# Substitutions in a minibinder against a cupin domain protein

The target is a cupin domain-containing protein from an Armatimonadota bacterium.

Target sequence: MTKEYFMSEIHNLYEQIEFPKQGILSKTIHESPSGEVNLFMLPKGEKISGHTSSRDAAVFILRGEADFMLGENWHRVKPGDWFFMEAGLVHALNAVDDLVFMLTLFGS

Starting minibinder sequence: MKKRIDLGEIEELLRRGDVLEALKMLYRFLRSLGYSEEDAVEILKEVYEEAREEGAPEFDEEMLKKIDPEEFERYLEEKLRRR

A model of the two together, with the target as the first chain:
């Protein structure tokens, strides 16, 4: 079977930002056996309740501020902040203003 | 081009009674957040039961109540392929 050759793509994530009227919008930026990268847009006031990921993850804040719960502690995050979450860490977030973050999930 | 998941569209689908499409989109959304297959399926079951109590159209739910996550995902894909 002939292997398919995939070209690397350059993504400008700022150009992909759009906000839903209500709720949350996510976009898959990259997906492969080694992991995936998803972009999330939450209008001000939206929340993601406490949960765990089965995979290690990293968050990068592109726009807006949010309160992120990491384990038992809440942190105010802002554009440019990056943090790592081990698989199994309980986390949640509240969008303080219109929020955009990139989520990298490691592994599959 | 890439998967785009709008949580507001999921709620609209549920209101219209398009429960299978809503559950498929919700599954993808939960997975994109890193939920395990098992945890995502448990949430889908809860959403399905709530929709059914509110008068949403029935579909063959017996498979959903007892099926592991991979069978549930396969079941949804088969239902959508047959539309």
């Amino acid at each position: 079977m002939t292997k398919e050759y995939f070209m690397s793509e350059i993504h400008n994530l700022y150009e992909q930002i759009e906000f839903p009227k209500q709720g949350i919008l996510s976009k898959t930026i990259h997906e492969s056996p080694s992991g995936e990268v998803n972009l999330f847009m939450l209008p001000k006031g939206e929340k993601i309740s406490g949960h765990t990921s089965s995979r290690d993850a990293a968050v990068f804040i592109l726009r807006g501020e949010a309160d992120f719960m990491l384990g038992e502690n809440w942190h105010r995050v802002k554009p440019g902040d990056w943090f790592f979450m081990e698989a199994g860490l309980v986390h949640a977030l509240n969008a303080v203003d219109d929020l955009v973050f990139m989520l990298t999930l490691f592994g599959s | 081009m890439k998967k785009r998941i709008d949580l507001g569209e999921i709620e609209e689908l549920l209101r219209r009674g398009d429960v299978l499409e809503a559950l498929k989109m919700l599954y993808r959304f939960l997975r994109s957040l890193g939920y395990s297959e098992e945890d995502a399926v448990e949430i889908l079951k809860e959403v399905y039961e709530e929709a059914r109590e509110e008068g949403a159209p029935e579909f063959d739910e017996e498979m959903l109540k007892k099926i592991d996550p991979e069978e549930f995902e396969r079941y949804l894909e088969e239902k959508l392929r047959r539309r």

Every structure here is a prediction, and every binding outcome is inferred from those predictions rather than measured.

## The binder strand and its salt bridges

The first step, R4V in the binder's first strand, is predicted to be neutral. Arg4 forms a salt bridge with target Glu18 and rests against target Leu25. Valine gives up the charge pair but lies against target Leu25 and Lys27, while binder Phe29 gains contact with target Phe40. The added packing may offset the lost bridge. The starting sequence remains the working design.

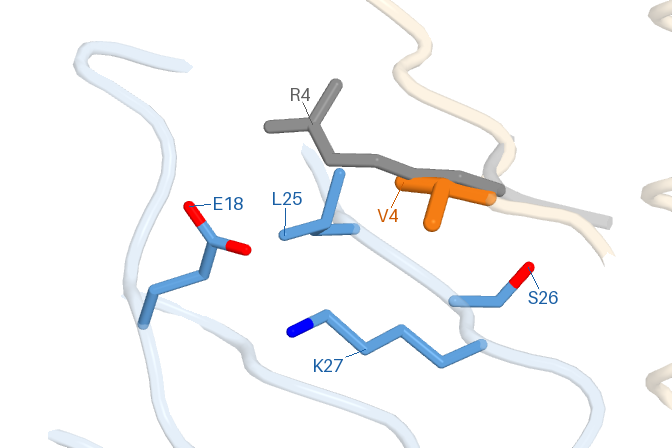
R4V beside target Glu18, Leu25, Ser26 and Lys27, with the old side chain in gray, the new one in orange and target residues in blue. Dashes in these pictures mark polar contacts in a single prediction; the text follows the consensus of the predictions, so the two can differ.

One position earlier, K3I also leaves the ranking about where it was. Lys3 makes a backbone hydrogen bond with target Thr28 and a salt bridge with target Glu31. Isoleucine keeps only the backbone bond, and binder Ser32 picks up a hydrogen bond to target Ser26. The bridge appears dispensable, but the substitution is not kept.

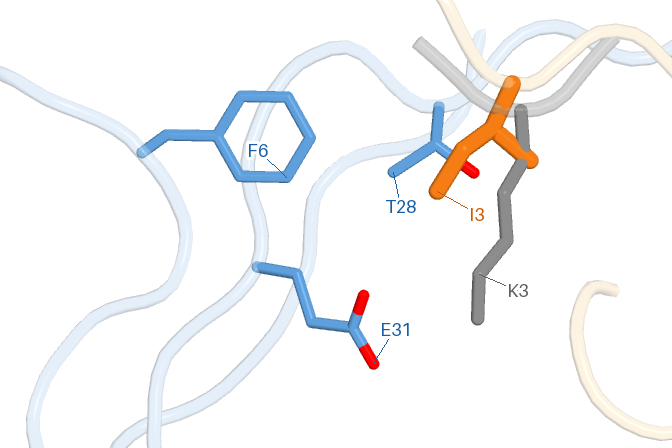
K3I with target Phe6, Thr28 and Glu31.

## The second helix at target Asn38

S32G, near the end of the binder's second helix, outperforms the working design in silico and is carried forward. Serine and glycine both hydrogen-bond to target Asn38 through the backbone, so that bond needs no side chain. Removing the side chain may let the helix settle closer, and binder Phe29 now reaches target Phe40. That contact also appears with the neutral R4V, however, so it is unlikely to explain the gain alone.

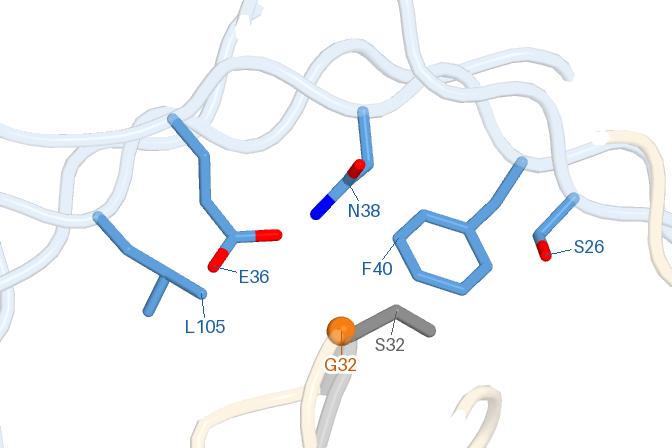
S32G among target Ser26, Glu36, Asn38, Phe40 and Leu105.

## From the amino terminus to the first helix

At the binder's amino terminus, M1H leaves predicted affinity essentially unchanged. Neither methionine nor histidine holds a consistent contact with the target in this background, and Met1 stays.

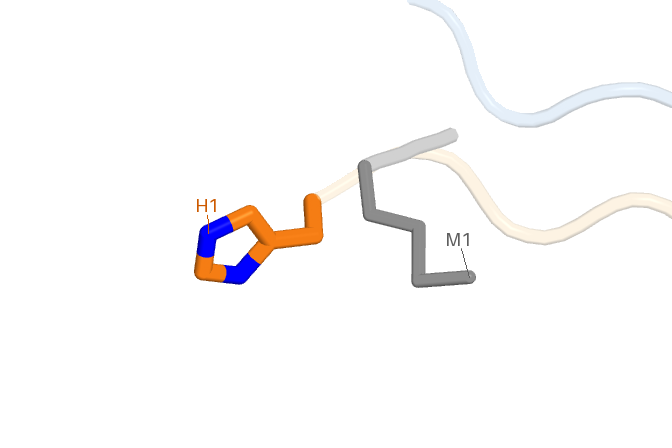
M1H, with the old binder laid onto the new pose and no target residue near enough to draw.

I5M, in the strand, ranks lower and is discarded. Both residues make the same backbone hydrogen bond with target Ser26, so the contacts do not explain the drop. One possibility is that isoleucine, branched close to the backbone, supports an extended strand better than flexible methionine does.

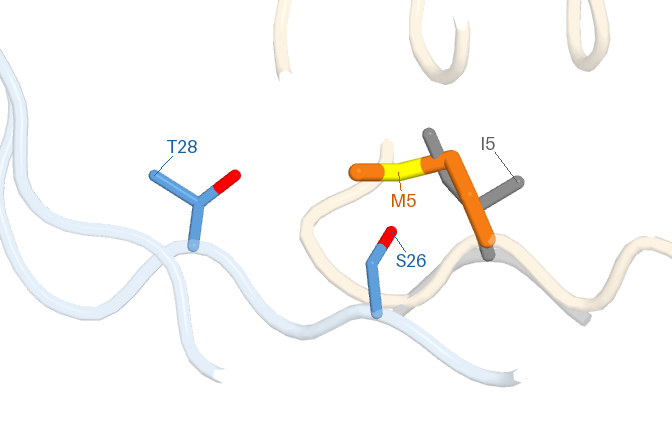
I5M next to target Ser26 and Thr28.

At the same position, I5Y ranks level with the working design. The backbone bond to target Ser26 again survives. Tyrosine, like isoleucine, is common in strands, so strand preference fits both results at this position better than a limit on size would. Ile5 is retained.

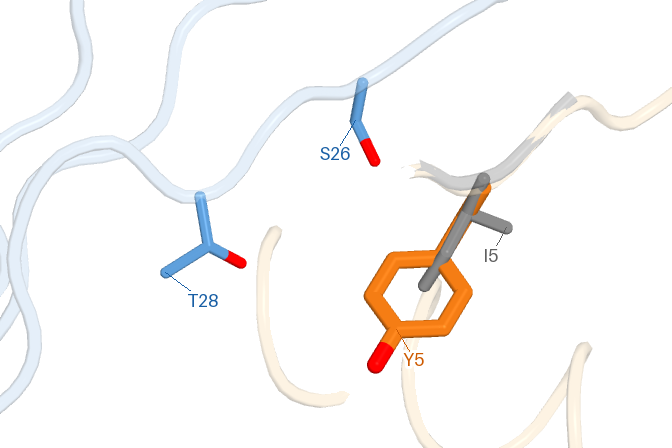
I5Y next to target Ser26 and Thr28.

E11A, in the binder's first helix, is predicted to be neutral and is not adopted. Glu11 only grazes target Gln22, and alanine has no lasting contact at all. Such a marginal polar contact probably contributes little.

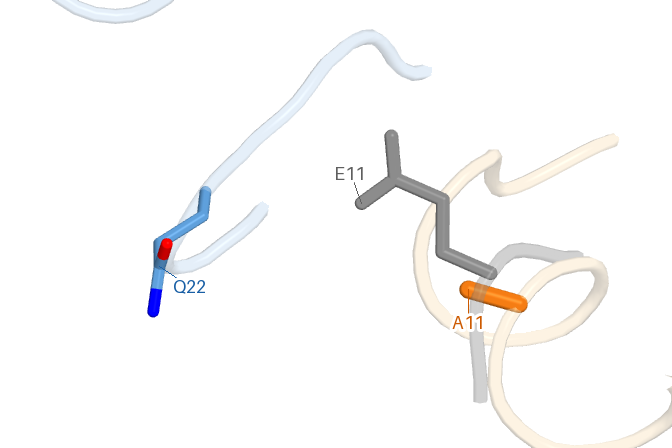
E11A with target Gln22.

Back in the strand, K3Q makes no appreciable difference in silico. Like isoleucine, glutamine preserves the backbone bond to target Thr28 and loses the salt bridge to target Glu31. This strengthens the inference that position 3 needs no positive charge. The working design still carries only S32G.

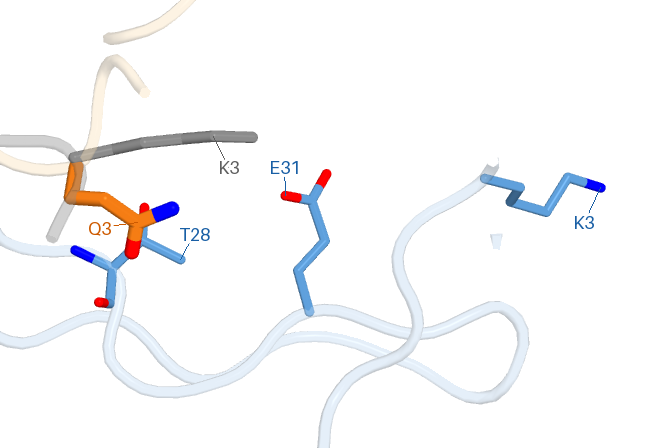
Binder substitution K3Q with the target's own Lys3, Thr28 and Glu31.

## The helix and strand around target Thr28

With G32Y in the second helix, predicted affinity falls sharply. Gly32 bonds through its backbone to target Asn38, whereas the tyrosine variant cannot be placed reliably on the target, so its contacts are unknown. Glycine ranks above serine and far above tyrosine, which suggests that the helix comes too close to the target here to admit a ring. Gly32 stays.

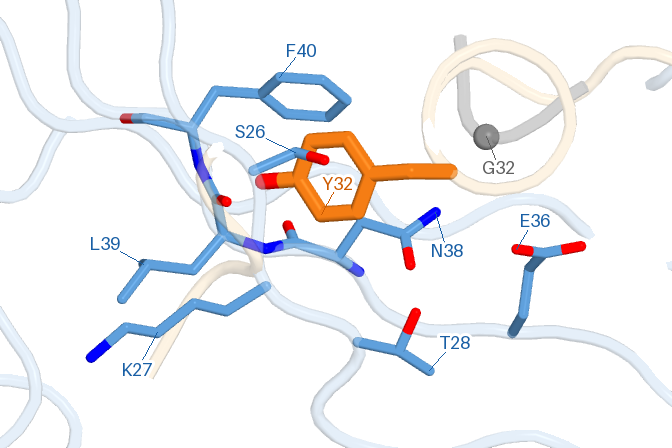
G32Y laid onto the earlier design's pose, with target residues including Ser26, Thr28, Asn38 and Phe40.

K3Y, in the strand, is predicted to be beneficial and joins S32G in the working design. Tyrosine keeps the backbone bond to target Thr28 and also packs against that residue, which lysine, isoleucine and glutamine do not. Position 3 loses its salt bridge to target Glu31, but binder Lys2 takes it over and gains both packing and a backbone hydrogen bond with target Thr28. The benefit plausibly comes from the ring's fit together with a better-seated neighbor.

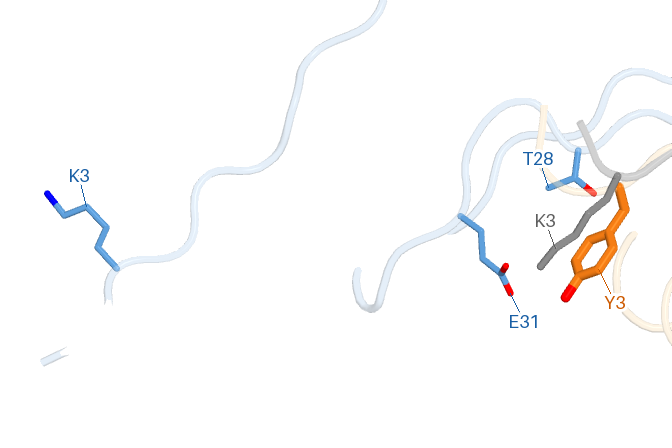
Binder substitution K3Y with target Lys3, Thr28 and Glu31.

In the second helix, R28Q underperforms in silico, so Arg28 is kept. Arginine makes only glancing contact with target Glu31, and glutamine has no stable contact with the target. Binder Lys2 also loses its backbone bond to target Thr28. A positive charge near the acidic Glu31 may help position the binder even without a direct salt bridge.

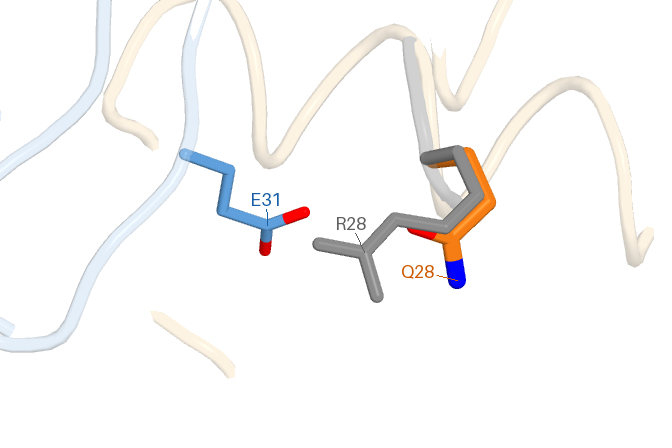
R28Q with target Glu31.

## An outlying loop and the target's hydrophobic patch

D68P, in a loop late in the binder sequence, ranks about the same as the working design and is left out. Neither aspartate nor proline steadily touches the target. Proline restricts the backbone, but this loop seems to accept that without consequence for the interface.

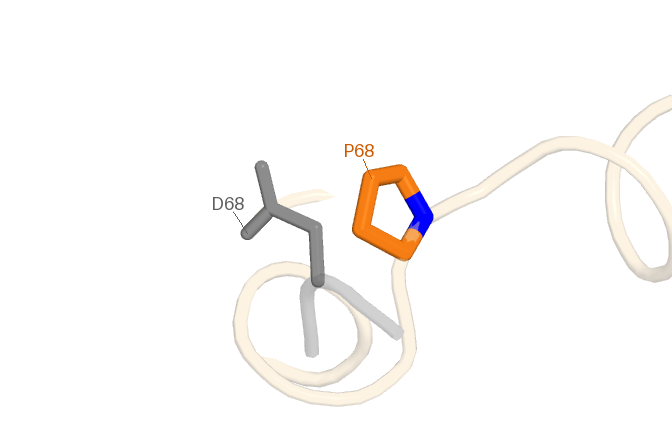
D68P, with no target residue close enough to be drawn.

L33E, at the end of the second helix, is predicted to be strongly deleterious. Leu33 nestles against target Phe40 and Ile48, while the glutamate variant yields no trustworthy bound arrangement. The likely reason is that a carboxylate would have to shed water to sit on this nonpolar patch, and would get little in return. The working design keeps leucine.

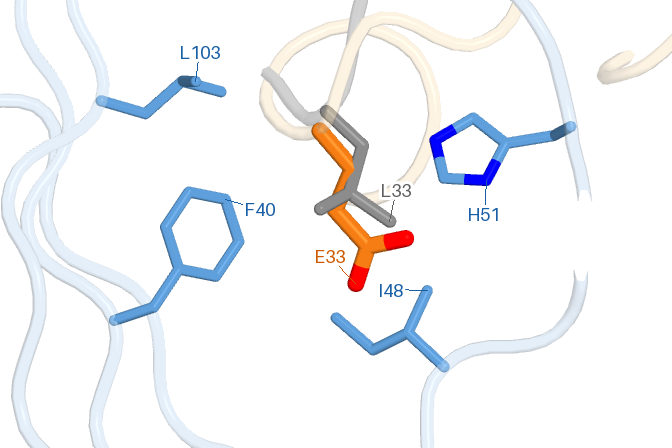
L33E among target Phe40, Ile48, His51 and Leu103.

## The strand along target Leu25 to Thr28

R4E, in the strand, ranks far lower and is rejected. In the working design, Arg4 bridges to target Glu18 and lies against target Leu25 and Lys27, despite sharing the lysine's charge. Glutamate still touches Lys27 but puts a negative charge beside Glu18, and both it and binder Asp6 lose contact with Leu25. Valine is tolerated here in the starting design, so repulsion and lost packing are likelier causes than the missing bridge alone.

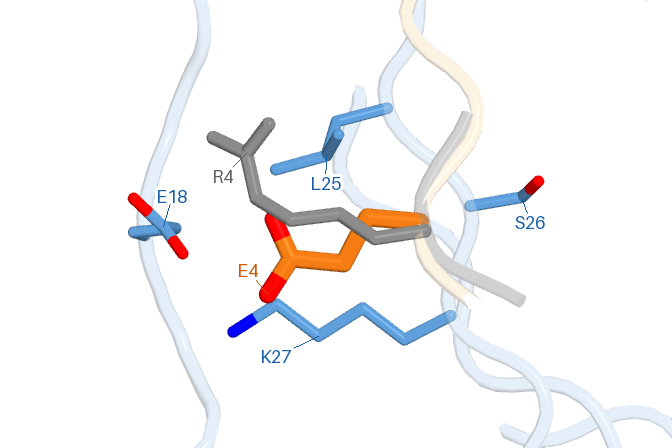
R4E beside target Glu18, Leu25, Ser26 and Lys27.

Predicted affinity falls with Y3W at the neighboring position. Tryptophan retains the backbone bond to target Thr28 but not tyrosine's packing on it. Binder Lys2 loses its backbone bond to target Thr28 and its bridge to target Glu31, and binder Met1 comes off target Lys27. A new hydrogen bond from binder Arg28 to target Thr28 evidently does not compensate. The larger ring seems to fit less well and to unsettle the start of the strand, so Tyr3 stays.

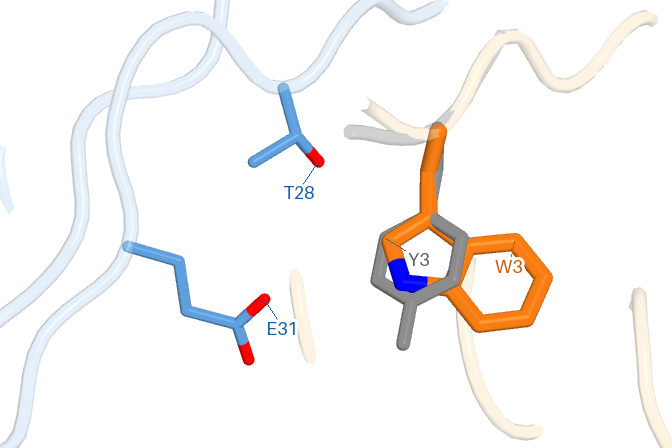
Y3W with target Thr28 and Glu31.

D6F, at the far end of the strand, underperforms in silico by a wide margin and is not kept. Asp6 sits against target Leu25, whereas phenylalanine contacts target Pro20 instead. Meanwhile binder Lys2 loses its packing and backbone bond with target Thr28. The bulky ring may shift the whole strand, so that a new hydrophobic contact comes at the expense of existing ones.

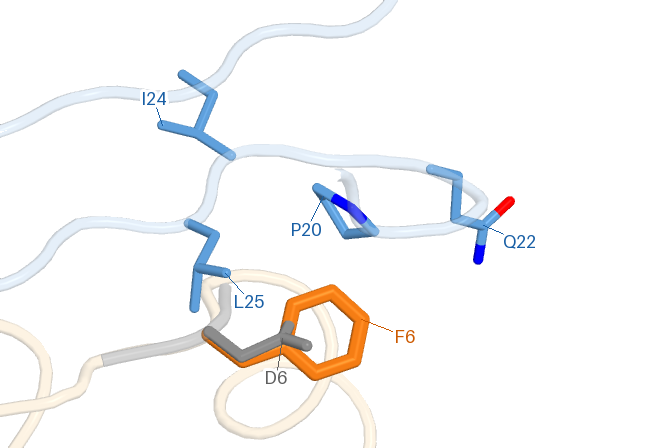
D6F with target Pro20, Gln22, Ile24 and Leu25.

At the amino terminus, M1E ranks lower than the working design. Met1 now rests on target Lys27, a contact it lacks at the M1H step. Glutamate might be expected to pair with that lysine, but it finds no steady partner, and binder Lys2 loses its contacts with target Thr28 and Glu31. Position 1 may matter more once the start of the strand is seated, although histidine and glutamate are tested in different backgrounds and the negative charge itself could be responsible. Met1 is retained.

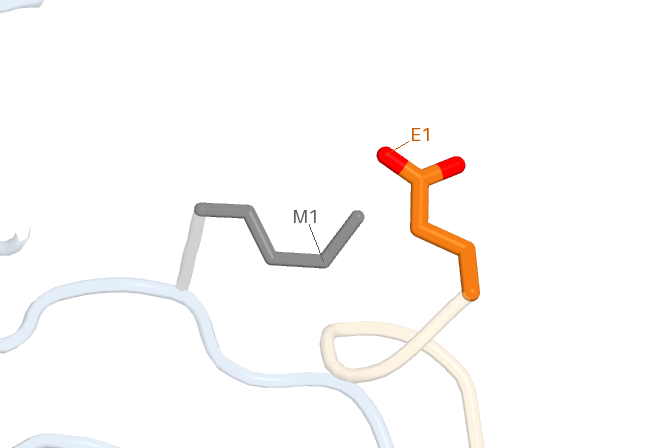
M1E, with the old binder laid onto the new pose and no target residue near enough to draw.

## The whole interface

The best design overall is K3Y+S32G. It ranks far higher than the starting design, and its interface is predicted with moderate confidence.

Final sequence: MKYRIDLGEIEELLRRGDVLEALKMLYRFLRGLGYSEEDAVEILKEVYEEAREEGAPEFDEEMLKKIDPEEFERYLEEKLRRR

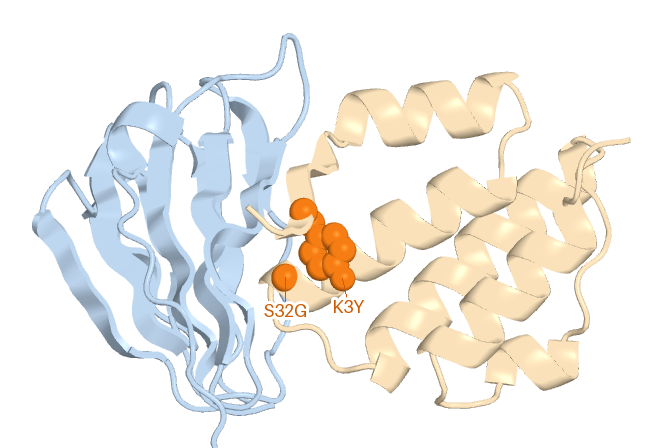
The final complex, with the target in pale blue, the binder in pale orange and the side chains that differ from the start as orange spheres.

The predictions favor a binder that pairs its backbone with the target's: binder Lys2 and Tyr3 with target Thr28, binder Ile5 with target Ser26, and binder Leu7 with target Ile24. Along this stretch, tyrosine is the best residue tried at position 3, where it packs on target Thr28 while binder Lys2 bridges to target Glu31. Position 4 accepts arginine or, in the starting background, valine, both of which touch target Leu25. Position 5 accepts the strand-favoring isoleucine or tyrosine. Binder Met1 and Asp6 are worth keeping against target Lys27 and Leu25, respectively.

In the second helix, the predictions favor arginine at position 28, glycine at 32 beside target Asn38, and nonpolar leucine at 33 against target Phe40 and Ile48. Binder Phe29 packs against target Ile24, Ser26 and Phe40, the backbones of binder Arg31 and Gly34 bond to the target loop from Ser53 to Arg55, and binder Tyr35 rests on target His51. These last four positions are never varied, so their preferences remain untested.

The predictions most strongly disfavor a bulky ring at position 6 or 32 and a negative charge at position 4 or 33. Glutamate at 1, tryptophan at 3, methionine at 5 and glutamine at 28 carry clear but smaller predicted costs.